Scientist: A phenylalanine sits in a loop near the N terminus of our target, a putative signal-transduction protein with cAMP-binding and CBS domains from Chloracidobacterium.

The target sequence, possibly a single domain, is: MTSDFDFISGDATVRQALELMNQTRVHCLIVLPRDEYDAHGIITDRDIVYKVIATGGNLDKAHVHQVMTKPMFFVEPLHDIRAIARLLRAHKLTRAPVVEVGKIIGIVSITDIIRHFR

The starting nanobody is: QVQLQESGGGLVQPGGSLRLSCAASGFTFSKSIMNWVRQAPGEGREWVSSILPGGNFTYYADSVKGRFTIARDNVKNTLYLLMDSLKSDDTAVYYCARGNRLSLSRIEKFESWGQGTQVTVSS

Structure prediction before any mutation:
Amino acid sequence: MTSDFDFISGDATVRQALELMNQTRVHCLIVLPRDEYDAHGIITDRDIVYKVIATGGNLDKAHVHQVMTKPMFFVEPLHDIRAIARLLRAHKLTRAPVVEVGKIIGIVSITDIIRHFR
Amino acid sequence: QVQLQESGGGLVQPGGSLRLSCAASGFTFSKSIMNWVRQAPGEGREWVSSILPGGNFTYYADSVKGRFTIARDNVKNTLYLLMDSLKSDDTAVYYCARGNRLSLSRIEKFESWGQGTQVTVSS
């Protein structure tokens, strides 16, 4: 599990998201809820590449909320490694936020699973 | 004119508690992301905690998780930080800051700052 993430507004441009990822060297950003009844979202470097760059999109005109996944998929810290692996596979993800009691505490990735699997 | 005024700092023993307040005026407090930032002697500013306008979403630096609680009162336009289990490492000037709508913990982008209140944790 890693703390390799940061936060961004859904109103930010995709270019701002890319710049933040580069500046902080993270692969994903957690997208802030719009209000107290909204969920967190997630946007990844993969989302930017596949959904904006590959389609010829303009990073300065596309916004995070148009590209993100919301609600963000997450795992709880008590899941065993095999359960986490099955969840990542089922959702076609390489990583997911780890959430404990409504609080984001880290990111688990395929790399983490390989590193810690016995 | 935007004004942020911190209060409630002071000298406290390790393991003690303090409650900081920040009175806000000159902007729509209830629609703003609000933040606490601290600066220890001779160090740069460190983001401590943030709270979204509705008050239901709170975020904390790893160094304070489980010990500090951020809260807001949108009727009184006041931001709070309840600090429990204080350590000597918590000694700093604590600032109230109005957040940027584009990012959460990028303190160089915060729009307005208070003057700070000193917290000193010593035996």

With each chain numbered sequentially, how does the binder meet that ring?

Colleague: The target's Phe7 and nearby Leu32 lie against binder Tyr59 in CDR2 and Leu104 in CDR3. CDR2 also reaches target Pro33, Glu36 and His40, while CDR3 meets Asp6, Ser9 and a helix. All structures and outcomes here are computed, not measured.

Scientist: What does Y59L do?

Colleague: Predicted affinity is lower. Besides touching target Phe7 and Leu32, Tyr59 hydrogen-bonds to His40. Leucine keeps the hydrophobicity but lacks the ring and hydroxyl, which may be why the mutant has no reliable placement.

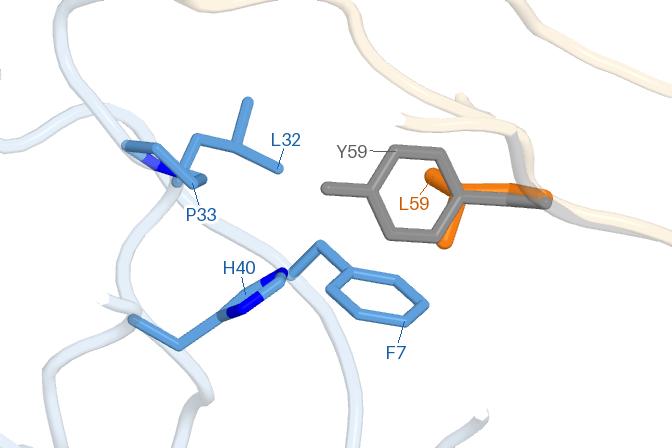
Y59L overlaid on the parent pose near target Phe7, Leu32 and His40, with the old side chain gray, the new one orange and target residues blue. Here and below, any dashes link polar atoms that lie close in one sampled model; some don't hold up in repeat predictions, and the text doesn't count them.

Scientist: And L52I+R106Y?

Colleague: The pair lowers predicted affinity. In the parent sequence, CDR2's Leu52 rests on target Pro33, while CDR3's Arg106 lies against Leu20 and hydrogen-bonds to Gln23 in the target helix. The mutant's pose is uncertain, and neither mutation can be blamed alone.

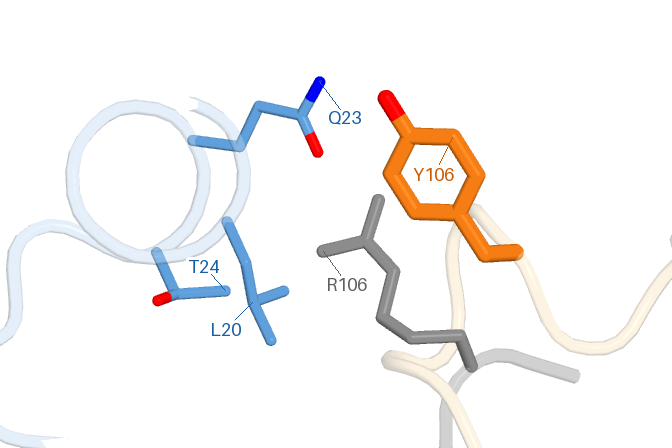
R106Y overlaid on the parent pose beside target Leu20, Gln23 and Thr24.

Scientist: How about G54K, in CDR2?

Colleague: Predicted affinity drops. Gly54 only grazes target Glu36. Lysine might seem a natural partner for that acid, but no dependable pose emerges. Perhaps the loop cannot accommodate such a long side chain.

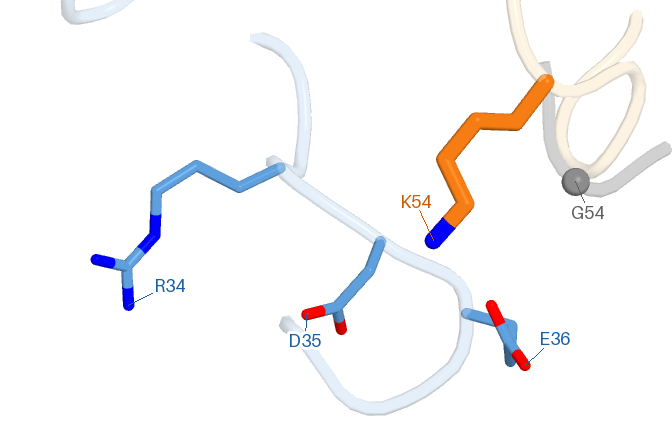
G54K with target Arg34, Asp35 and Glu36.

Scientist: What happens with F57H, in the same loop?

Colleague: Predicted affinity is about the same. Phe57 lies against target Pro33, Glu36 and His40. Histidine keeps only the Pro33 contact, but binder Tyr59 now presses against His40, possibly compensating. The parent sequence keeps phenylalanine.

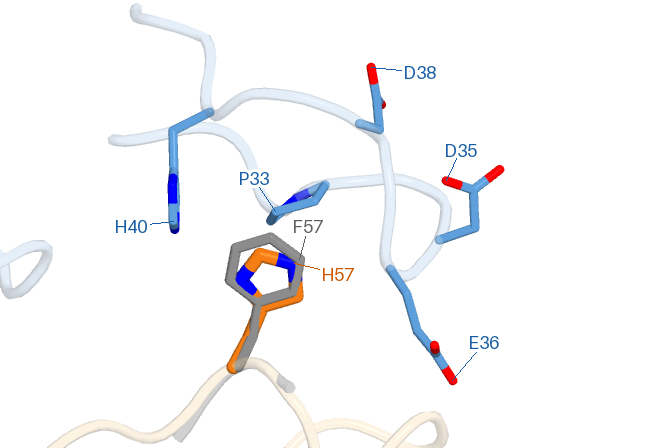
F57H with target Pro33, Glu36 and His40.

Scientist: And G54L+S105D?

Colleague: This mutant has lower predicted affinity and cannot be placed with confidence. Leucine adds bulk near target Glu36, while aspartate replaces a CDR3 serine that hydrogen-bonds to target Asp6. Crowding, charge repulsion or both could be responsible.

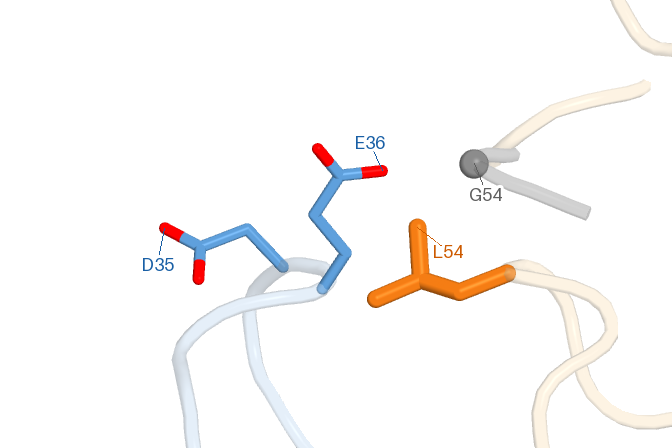
G54L beside target Asp35 and Glu36.

Scientist: What about S105E alone?

Colleague: Predicted affinity is lower here too. The new contacts are unresolved, but replacing serine's hydroxyl with a carboxylate beside target Asp6 plausibly turns a hydrogen bond into repulsion.

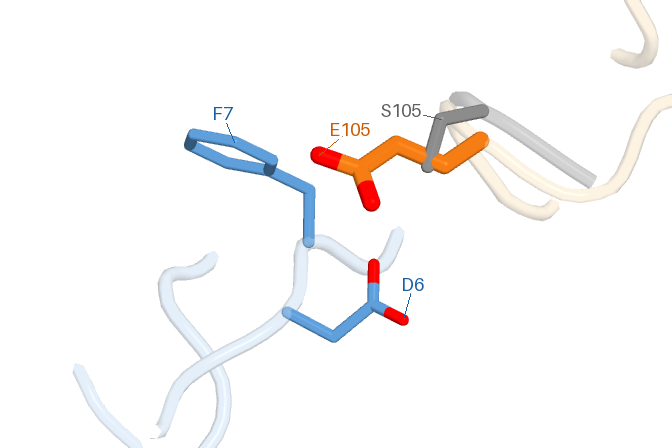
S105E beside target Asp6 and Phe7.

Scientist: How does N56K+L102V fare?

Colleague: Predicted affinity is higher, and this becomes the parent sequence. In CDR2, Lys56 keeps asparagine's contact with target Glu36 and adds a hydrogen bond to its backbone. In CDR3, Val102 touches target Gln16 where leucine touches Ala12, and preserves the backbone-to-backbone hydrogen bond with Ser9. Binder Thr58 also gains a hydrogen bond to target Lys103. Either mutation, or both, could supply the benefit.

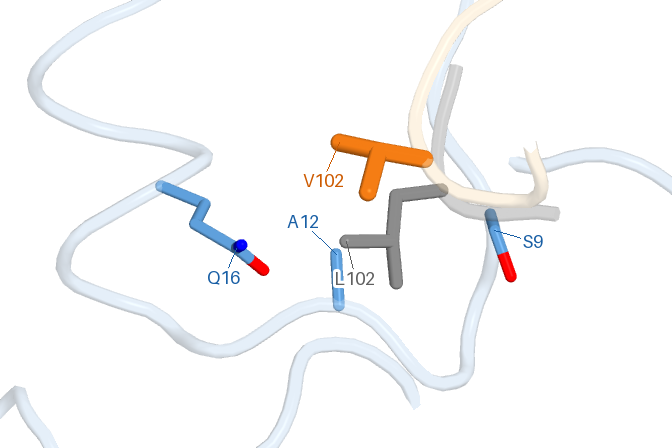
L102V with target Ser9, Ala12 and Gln16.

Scientist: What does V102S do from there?

Colleague: It leaves predicted affinity essentially unchanged. The contact with target Gln16 goes, as does binder Leu52's packing against Leu32, but the bond with Ser9 survives. That suggests the backbone matters more than the side chain here. Val102 stays.

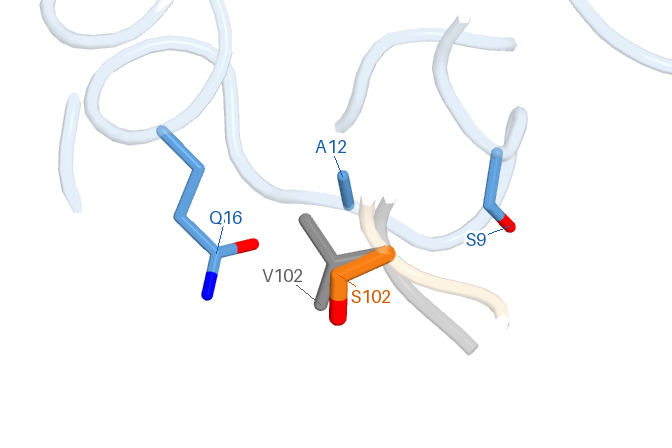
V102S with target Ser9, Ala12 and Gln16.

Scientist: And G54S?

Colleague: Predicted affinity rises. Serine settles against target Glu36, which glycine hardly reaches. Given the lysine result, a small polar side chain seems to fill this space without crowding it. Ser54 joins the parent sequence.

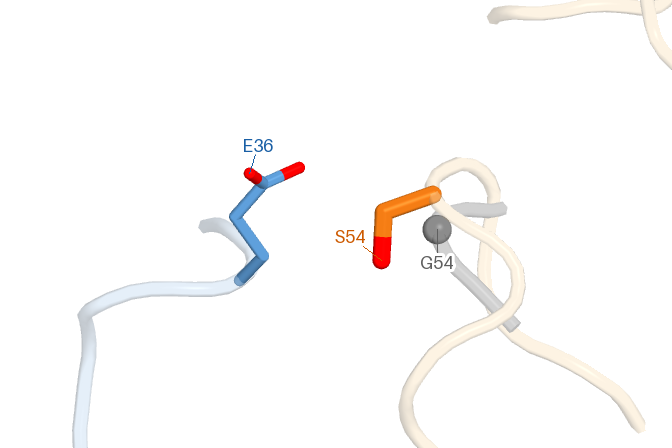
G54S beside target Glu36.

Scientist: What comes of L52Y?

Colleague: Lower predicted affinity. Leu52 only brushes target Leu32 and Pro33, whereas tyrosine contacts Phe7 and His40 and hydrogen-bonds to the latter. Those contacts belong to a different pose, so the larger ring may not fit the original arrangement.

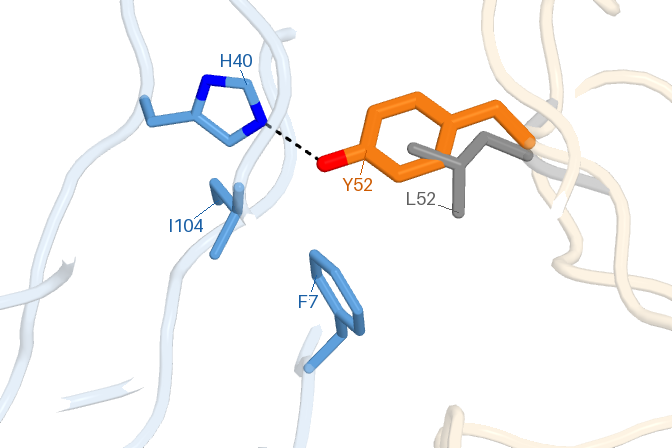
L52Y near target Phe7, His40 and Ile104, with the parent binder overlaid on the new pose.

Scientist: How about F57I?

Colleague: Predicted affinity falls. Phenylalanine's packing against target Pro33, Glu36 and His40 gives way to glancing contacts with His40, Gly102 and Lys103. The binder shifts, bringing its Ile33 against target Phe7 and Leu32 and its Leu52 against Phe7, while its Lys56 loses Glu36 and its Tyr59 loses Leu32. Since histidine is tolerated, a flat ring probably matters more than hydrophobicity.

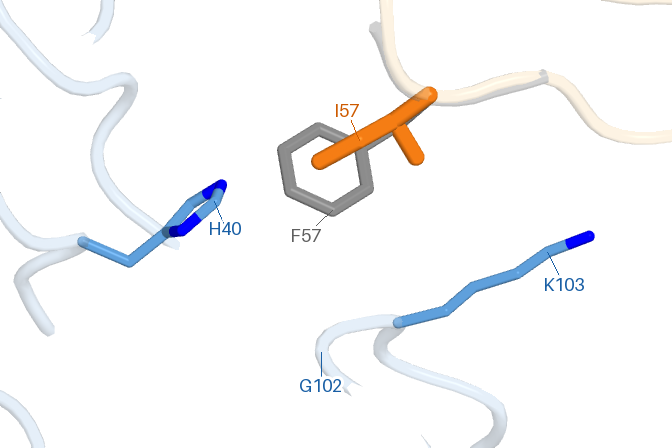
F57I near target His40, Gly102 and Lys103, with the parent binder overlaid on the new pose.

Scientist: And S54N+Y59S?

Colleague: Predicted affinity is far lower, with no trustworthy pose. Asparagine enlarges the residue beside target Glu36, and serine removes the ring that spans Phe7, Leu32 and His40. Losing tyrosine is a reasonable suspect given Y59L, but this pair cannot separate the effects.

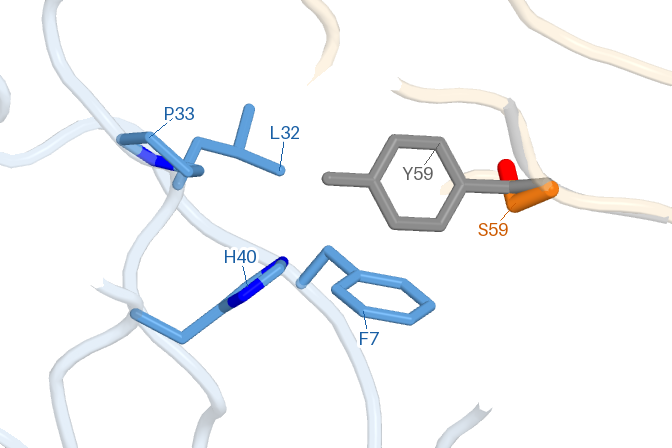
Y59S overlaid on the parent pose near target Phe7, Leu32 and His40.

Scientist: What does Y59W do?

Colleague: It sharply lowers predicted affinity and leaves the binder's position unclear. Tryptophan is aromatic, but bulkier and without a hydroxyl. Tyrosine appears to have the shape to lie against target Phe7 and Leu32 while bonding to His40.

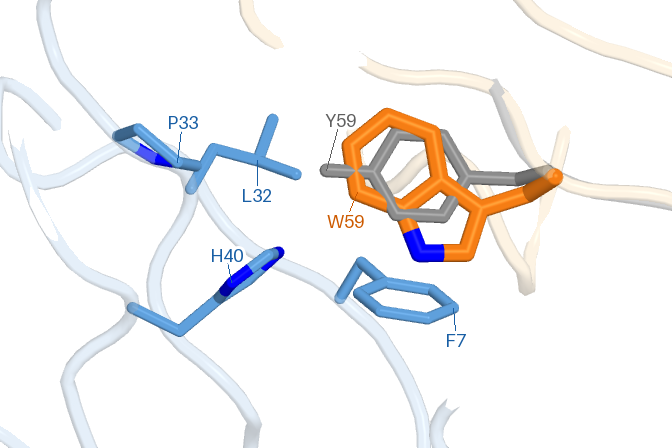
Y59W overlaid on the parent pose near target Phe7, Leu32 and His40.

Scientist: What about L52N+L104I?

Colleague: Much lower predicted affinity, and no convincing pose. Asparagine puts a polar group near target Leu32 and Pro33, while isoleucine moves the branch point of a side chain that fits against Phe7 and Leu32. Either could disturb this hydrophobic patch.

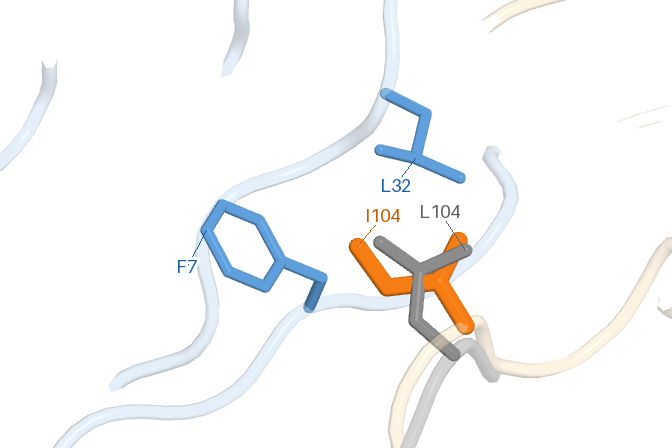
L104I beside target Phe7 and Leu32.

Scientist: How does S105R fare?

Colleague: Predicted affinity is higher. In place of serine's hydrogen bond, arginine forms a salt bridge with target Asp6. It also hydrogen-bonds to the Phe5 backbone and lies against Phe7. Complementary charge and longer reach likely help, consistent with the acidic mutants faring worse. Arg105 is carried forward.

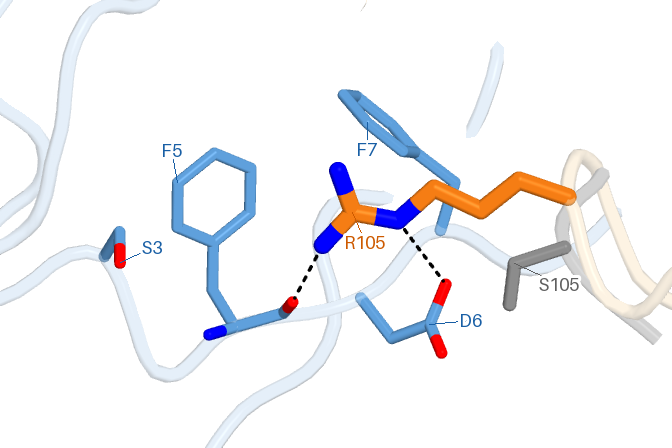
S105R with target Phe5, Asp6 and Phe7.

Scientist: And I33V, in CDR1?

Colleague: Predicted affinity hardly moves. Binder Ile33 just skims target Leu32, and valine makes no persistent contact, so there is apparently little to lose. The parent sequence retains isoleucine.

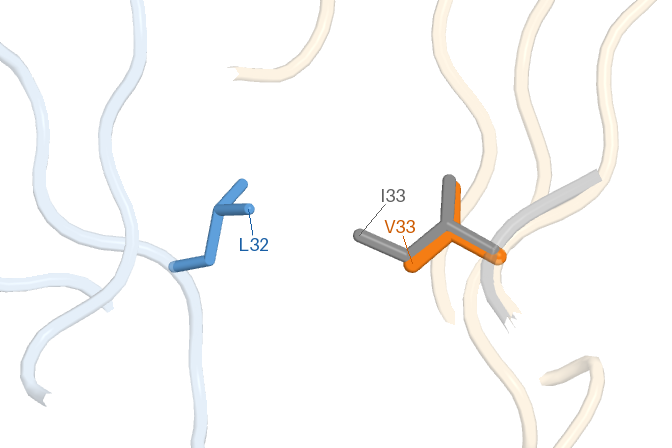
I33V near target Leu32.

Scientist: Which design comes out best overall?

Colleague: The one carrying G54S+N56K+L102V+S105R. Its predicted affinity is far higher than the starting nanobody's, though confidence in the modelled interface is moderate.

Its sequence is: QVQLQESGGGLVQPGGSLRLSCAASGFTFSKSIMNWVRQAPGEGREWVSSILPSGKFTYYADSVKGRFTIARDNVKNTLYLLMDSLKSDDTAVYYCARGNRVSLRRIEKFESWGQGTQVTVSS

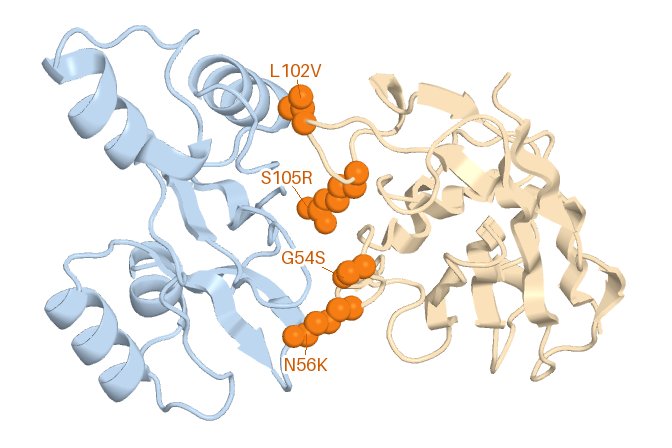
The whole final complex, with the target pale blue, the binder pale orange and side chains that differ from the start as orange spheres.

Scientist: So what does this target want from a binder?

Colleague: The predictions favor covering target Phe7 and Leu32 with binder Tyr59 and Leu104, with the tyrosine also bonding to His40 and Leu52 alongside. Near target Glu36, they favor a flat ring at binder position 57 and a small residue such as serine at 54. Lys56 fits there too, though it is only assessed together with Val102. In CDR3, they favor arginine at 105, facing target Asp6, while position 102 accepts different side chains that keep the backbone bond to Ser9.

They argue against an acid at binder position 105, a long side chain at 54, tyrosine at 52, isoleucine at 57, and trading Tyr59 for either an aliphatic residue or a larger ring.